Biochemist: The target is phosphohistidine phosphatase from Actinomycetes: MRDRQRRLVTVRHAKSDRTAEVADHDRPLAARGRREAPSAGRWLREHEGPVDLVRCSTAVRARETGELLLPELAAAARVEHEPRLYGADIGELLALVRELPDEDRTVLLIAHNPGLEELVTLLTGTSVELKTSGIAVLSAPGGWSDADAGWASLESHVTPRPSETS

The starting design is a 67-residue minibinder: MIKMKRAQELYFRIRAMIQNGESGGLRAAVEELRDYWRRQRDRPDIDPDSRFYYDLQLRKAEERLRQ

Here is the predicted structure of the unmutated complex.
């Protein structure tokens, strides 16, 4: 039943500024990343629709990605910043997915590589290259607590970018 | 050389052995996963976020092997 389906949307944060002289957690987006992040939100509005919950890493580059992406979504979503998403290993990521509230049918994770690529590979059996601002959408017939190897199908894998019109 | 799927299987096997108090084969599994993480960190095309992550995982594995 489509009503029992869970949709996990993963977004790798947009391009960060590698020249900033700050701690890694505090590295902000680069100018290119700021231009690109809204395109991820617009793609989600057009192709995925409403999101119930956004779980976003506390890293500045992830939070800034969210700030630029979220206004573009189809409807307001509940946003929770999650420190465990910063530098999470595959076990921590799987646990975070399993903990998601049952009532939230579509959840967006804004986080980091290689963890997001590893999570997509684990859950779907399909490897993806997830570029900055890149999106992978997974669908599963079971609940979040059932997440495990092979639990989901990869529905979409895209790297939205602004149009080249000036 | 092992790939990501095998590394994930080793990761979860190691966690299960630690949780259950099993030690047979634990060191060998950690060494294999350590070698995978070193190879990933040392890839010439690796992005900086992934390099930081794999370096962190490598350092954790090395600490465990010293105990």
């Amino acid at each position: 039943m489509r009503d029992r389906q869970r949709r996990l949307v993963t977004v790798r944060h947009a391009k960060s500024d590698r020249t900033a002289e700050v701690a890694d957690h505090d590295r902000p987006l680069a100018a290119r990343g700021r231009r690109e992040a809204p395109s991820a939100g617009r793609w989600l509005r057009e192709h995925e629709g409403p999101v119930d919950l956004v779980r976003c890493s506390t890293a500045v580059r992830a939070r800034e990605t969210g700030e630029l992406l979220l206004p573009e979504l189809a409807a307001a979503a509940r946003v929770e910043h999650e420190p465990r998403l910063y530098g999470a290993d595959i076990g921590e990521l799987l646990a975070l997915v399993r903990e998601l509230p049952d009532e939230d049918r579509t959840v967006l994770l804004i986080a980091h590589n290689p963890g997001l690529e590893e999570l997509v590979t684990l859950l779907t059996g399909t490897s993806v290259e997830l570029k900055t601002s890149g999106i992978a959408v997974l669908s599963a017939p079971g609940g979040w607590s059932d997440a495990d190897a092979g639990w989901a199908s990869l529905e979409s894998h895209v790297t939205p970018r602004p149009s080249e019109t000036s | 050389m092992i790939k990501m799927k095998r590394a994930q299987e080793l990761y979860f096997r190691i966690r299960a052995m630690i949780q259950n108090g099993e030690s047979g084969g634990l060191r060998a599994a950690v060494e294999e996963l350590r070698d995978y993480w070193r190879r990933q960190r040392d890839r010439p095309d690796i992005d900086p976020d992934s390099r930081f992550y794999y370096d962190l995982q490598l350092r954790k594995a090395e600490e465990r092997l010293r105990q």

Where do they meet?

Structural biologist: On binder helix 1, M4, Q8, Y11 and F12 cover a patch that includes target I90, L94, E118, T121 and L122. On helix 3, Y53 and Y54 rest against target P114. Near that helix's start, binder D47 pairs with target R12, and binder D49 with target R27 and R61. These structures, and every verdict on how a mutation affects binding, come from computation rather than measurement.

Biochemist: Call the best design so far the reference, with each mutant built on it. What does M4Q+Q57H do?

Structural biologist: Predicted affinity decreases. Q4 keeps methionine's contact with target E118 but loses T121. H57 gains a hydrogen bond to the target G87 backbone, while binder Y54 loses its bond to target E118. Neither mutation can be blamed alone.

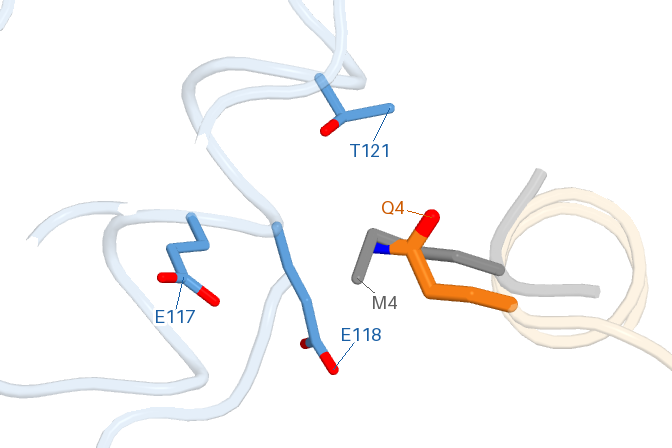
M4Q beside target E117, E118 and T121, with the old side chain gray, the new one orange and target residues blue. In every panel, a dashed line is a polar contact in that particular model; the discussion ignores those that don't recur across predictions.

Biochemist: What about Q8W+F12M?

Structural biologist: It ranks far worse. W8 lies against target I90 and L122 but gives up glutamine's hydrogen bond to the E118 backbone. M12 keeps none of phenylalanine's packing against target I90, G91, L94 and L122. The tryptophan apparently cannot offset those losses.

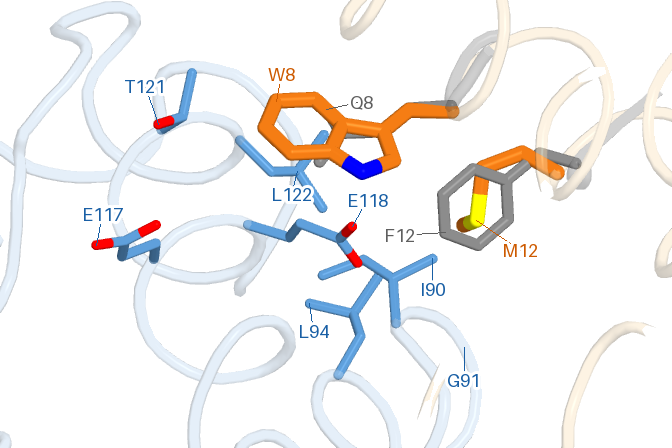
Q8W+F12M with target I90, L94, E118 and L122.

Biochemist: And D49S+Y53F, on helix 3?

Structural biologist: That mutant is predicted to bind far worse. It has no reliable placement, so its contacts are unknown. Serine removes the charge that paired with target R27 and R61, a plausible cost, but binder Y53 loses its hydroxyl at the same time.

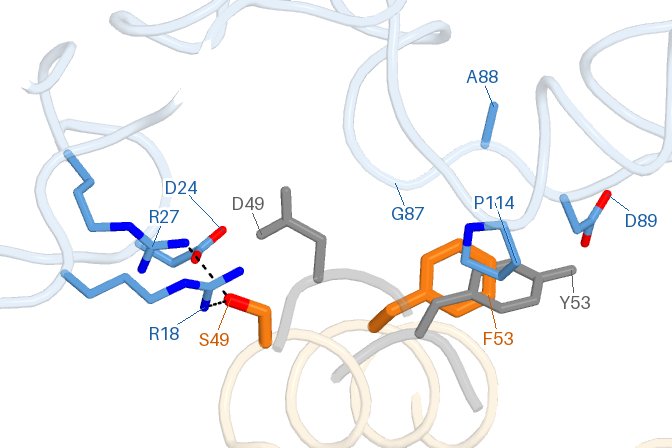
D49S+Y53F with target D24, R27, D89 and P114.

Biochemist: How does Q8Y+F12L+S50H+Y54D fare?

Structural biologist: It greatly underperforms in silico, and no convincing complex emerges. Y54 originally touches target P114 and hydrogen-bonds to E118. An aspartate might repel that glutamate, though the other mutations could matter as much.

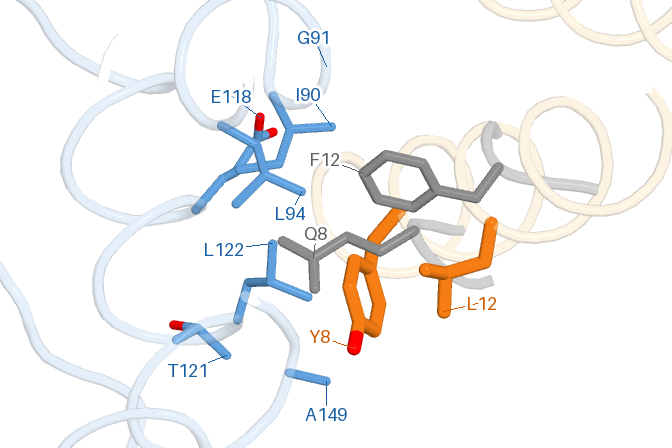
Q8Y+F12L with target I90, L94, E118 and L122.

Biochemist: What happens with M4Q+Y11D+F12W+F52Y?

Structural biologist: Predicted affinity decreases sharply. Where Y11 covers target D89, I90 and G91, D11 only grazes I90. W12 retains just target L122, and Q4 has no stable partner. Y52 gains packing against target D24 and Y86, seemingly too little to replace what helix 1 loses.

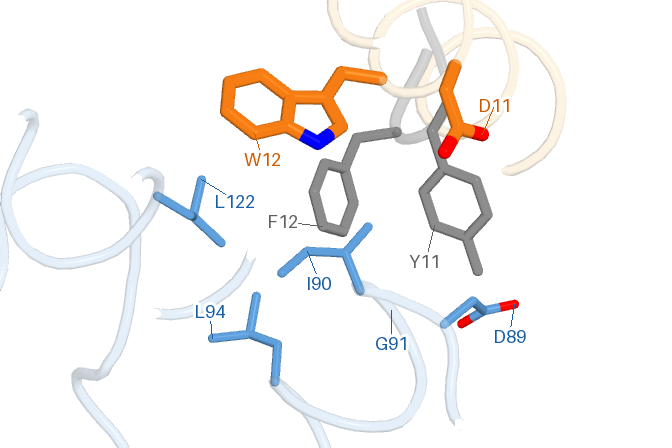
Y11D+F12W with target D89, I90, G91 and L122.

Biochemist: And F12L+D47H+Y54F+Q57H?

Structural biologist: This ranks far worse, with no trustworthy pose. It removes the carboxylate that pairs with target R12 and the hydroxyl that bonds to target E118, but I can only suspect those losses.

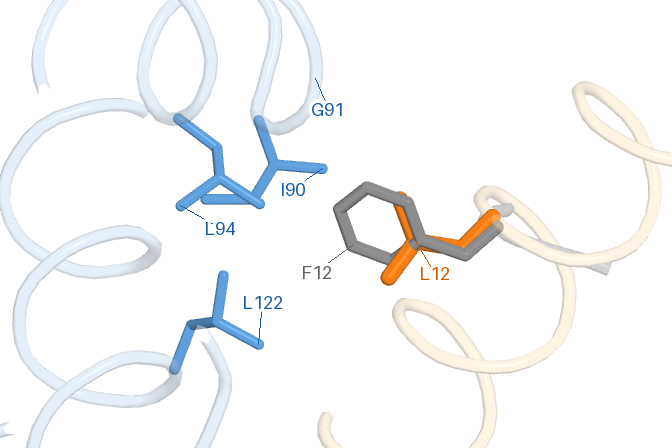
F12L, with the mutant laid onto the earlier design's pose, near target I90, G91, L94 and L122.

Biochemist: What does Q8D+Y11K give?

Structural biologist: It is predicted to impair binding severely. The binder's position is again uncertain. The old side chains lie against target L122 and I90, so charged replacements may be poorly suited to those greasy surfaces.

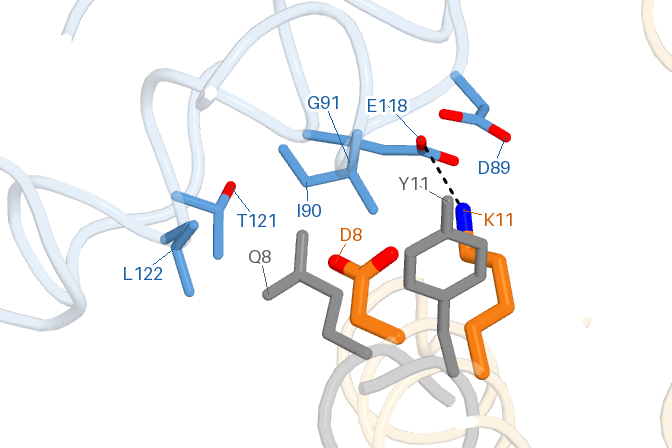
Q8D+Y11K with target D89, I90, E118 and L122.

Biochemist: How about Q8S+F12L?

Structural biologist: Predicted affinity increases, making this the reference. S8 hydrogen-bonds to target E118 through both backbone and side chain, while L12 only brushes target L122. The binder shifts: its K3 bonds to the target G125 backbone, and its K5 replaces M4 against target E118 and T121. Smaller side chains may permit this reseating, despite the loss of phenylalanine's packing.

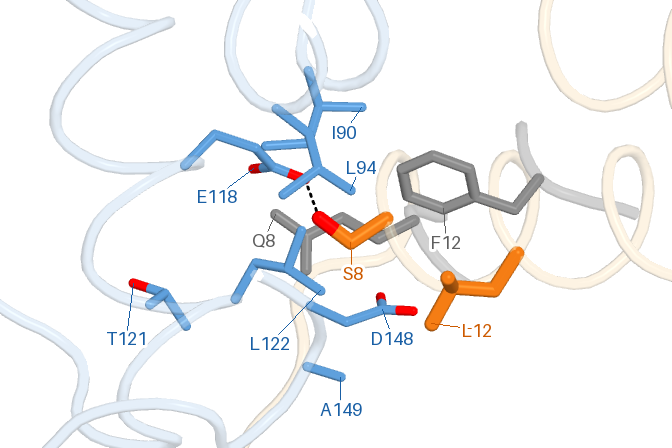
Q8S+F12L with target I90, E118, L122 and D148.

Biochemist: From there, what does M4Q+K5E+Q57H+K60R do?

Structural biologist: It is predicted to bind worse. E5 loses lysine's packing against target E118 and T121, perhaps through repulsion from E118, and Q4 finds no lasting contact. H57 preserves glutamine's contacts, while R60 keeps the salt bridge to target E92 but drops a bond to the G87 backbone.

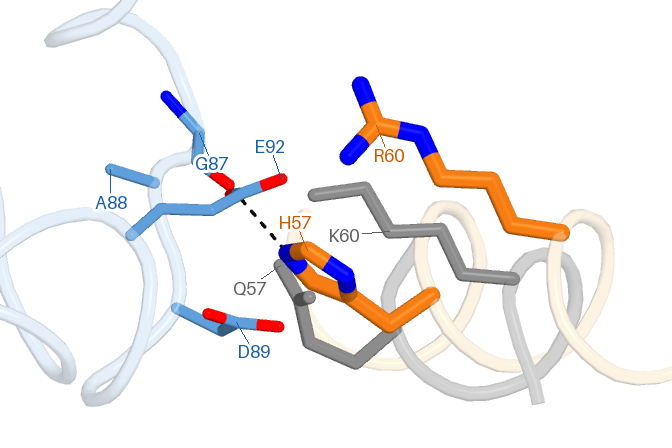
Q57H+K60R with target G87, A88, D89 and E92.

Biochemist: And M4Q+S8V+M17A+Q57H?

Structural biologist: It outperforms the reference in silico and replaces it. V8 trades serine's hydrogen bonds for packing against target T121 and L122, which suits a small hydrophobic group. Where M4 made only glancing contact, Q4 hydrogen-bonds to target E117 and the V128 backbone. H57 contacts what glutamine did, and position 17 stays off the interface. M4Q and Q57H also appear in mutants that rank worse, so any benefit from them probably depends on context.

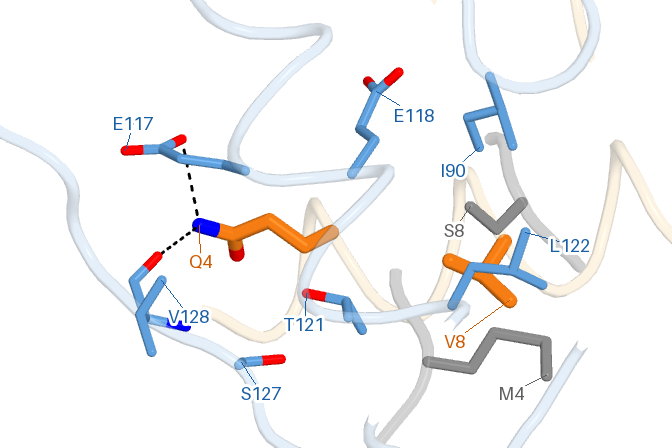
M4Q+S8V, with the old binder laid onto the new pose, near target E117, T121, L122 and V128.

Biochemist: What about Y11H+L12F+P48K+L56V?

Structural biologist: Predicted affinity decreases greatly. F12 reaches target L94 and L122, but H11 loses target G91, and K48 exchanges proline's contact with target R18 for a position near the similarly charged R27. V56 makes no stable contact. The pose also shifts, so both repulsion and displacement may contribute.

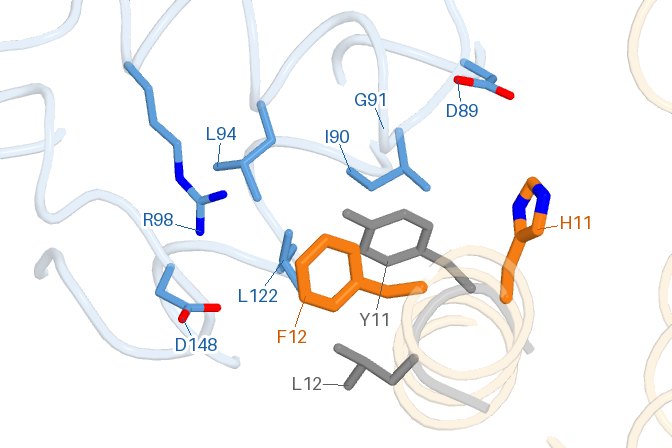
Y11H+L12F with target I90, G91, L94 and L122.

Biochemist: How does Q4K+L56A compare?

Structural biologist: It ranks worse. K4 merely leans on target S127, giving up the hydrogen bonds to E117 and V128. Since L56 hardly touches the target, position 4 is the likelier cause, though it is not tested alone.

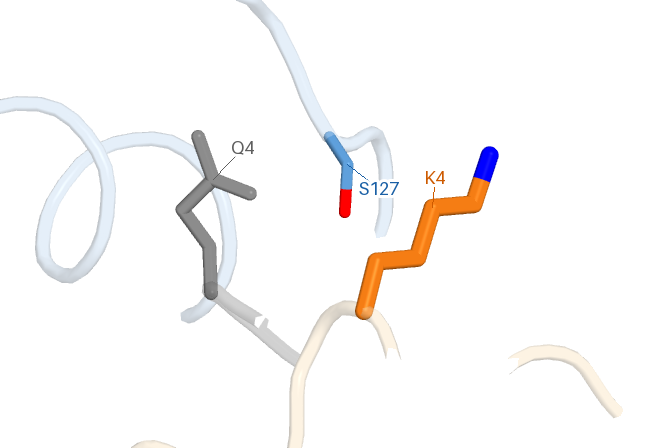
Q4K, with the old binder laid onto the new pose, beside target S127.

Biochemist: And K5R+Y54A?

Structural biologist: The pair is predicted to impair binding. R5 turns lysine's faint contact into a hydrogen bond to the target G125 backbone, but A54 no longer reaches target P114. Binder W37 picks up contact with that proline, apparently without making up for the tyrosine.

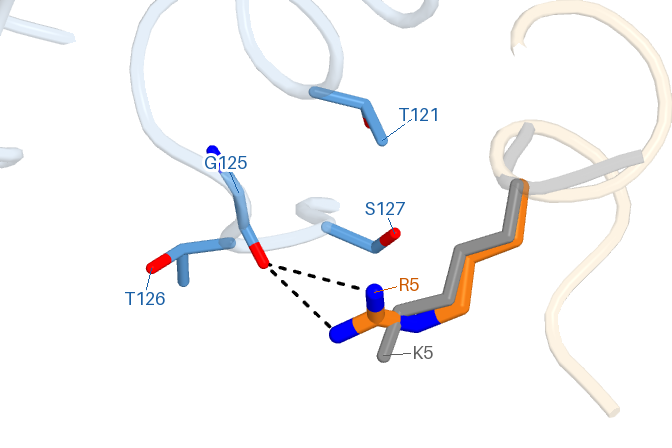
K5R with target T121, G125, T126 and S127.

Biochemist: What comes of I2T+K60R?

Structural biologist: It is predicted to bind better and becomes the reference. I2 has no steady partner, whereas T2 packs against and hydrogen-bonds to target S127, replacing a bond from binder M1. K60 only skims target E92 in this background; R60 forms a salt bridge with it and bonds to the target G87 backbone, as arginine's broad charged group allows. Either mutation could supply the gain.

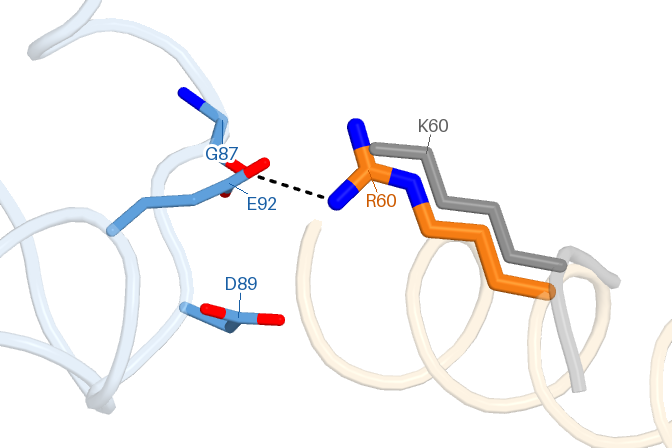
K60R with target G87, D89 and E92.

Biochemist: What about V8R+H57Q?

Structural biologist: That ranks far worse. R8 keeps valine's packing against target T121 and L122 and adds bonds to their backbones. Q57 swaps contact with target D89 for a bond to the G87 backbone. These contacts don't explain the drop, although partly burying a charge could be costly.

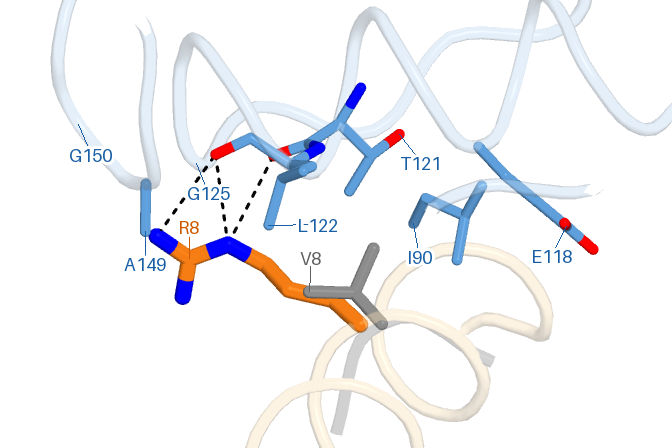
V8R with target I90, E118, T121 and L122.

Biochemist: And K5E+S50A?

Structural biologist: Predicted affinity is essentially unchanged, so the reference stays. E5 settles against target S127, and A50, like serine, scarcely meets the target. K5 is no longer packed against target E118 in this reference, which may be why reversing its charge is now tolerated.

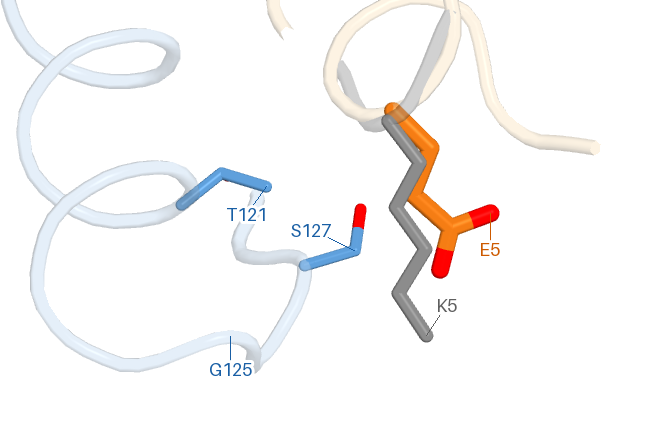
K5E with target T121, G125 and S127.

Biochemist: How does K5R+L12I+D47V+Y54N do?

Structural biologist: It underperforms in silico by a wide margin. R5 bonds to the target G125 backbone, and I12 preserves contact with target L122. However, V47 touches target R18 instead of forming a salt bridge with R12, and N54 loses target P114. Those losses seem the likeliest causes.

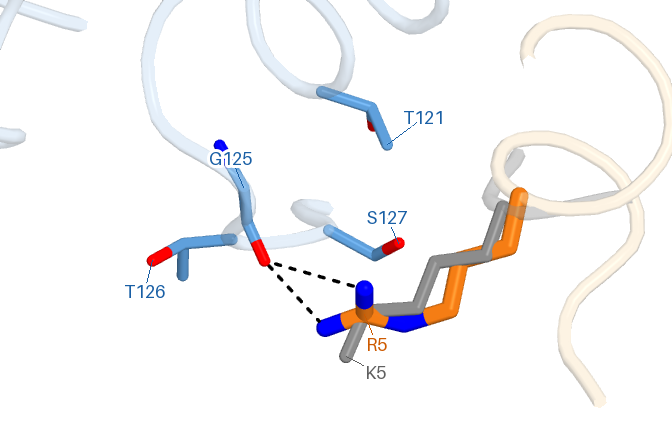
K5R beside target T121, G125, T126 and S127.

Biochemist: Which design comes out best overall?

Structural biologist: The one carrying I2T+M4Q+Q8V+F12L+M17A+Q57H+K60R. It ranks far better than the start, with a confidently predicted interface: MTKQKRAVELYLRIRAAIQNGESGGLRAAVEELRDYWRRQRDRPDIDPDSRFYYDLHLRRAEERLRQ

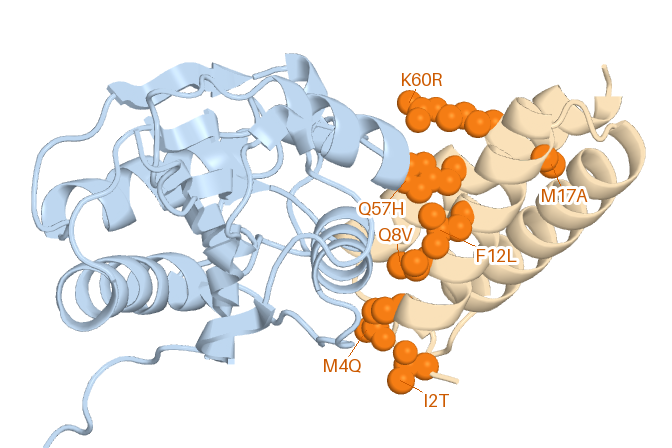
The whole final complex, with the target pale blue, the binder pale orange and side chains that differ from the start as orange spheres.

Biochemist: So what does this target want from a binder?

Structural biologist: The mutations come in groups, so individual preferences are inferences. Along helix 1, the predictions favor compact hydrophobic residues, V8 and L12, against target L122, and aromatic Y11 over target I90 and G91. Near the N-terminus they favor neutral hydrogen-bonding side chains: T2 for target S127, and Q4 for target E117 and the V128 backbone.

Around helix 3, they favor keeping acidic D47 and D49 facing target R12, R27 and R61, with the rings of Y53 and Y54 on target P114. Farther along, binder H57 rests on target D89, and binder R60 supplies a positive charge for target E92.

Binder positions 5 and 50 appear to tolerate some change in the final pose. The predictions disfavor mutants with a charged or large aromatic residue at 8, a charge at 11, lysine at 48 near the target's arginines, a small residue at 54, or either aspartate at 47 or 49 removed.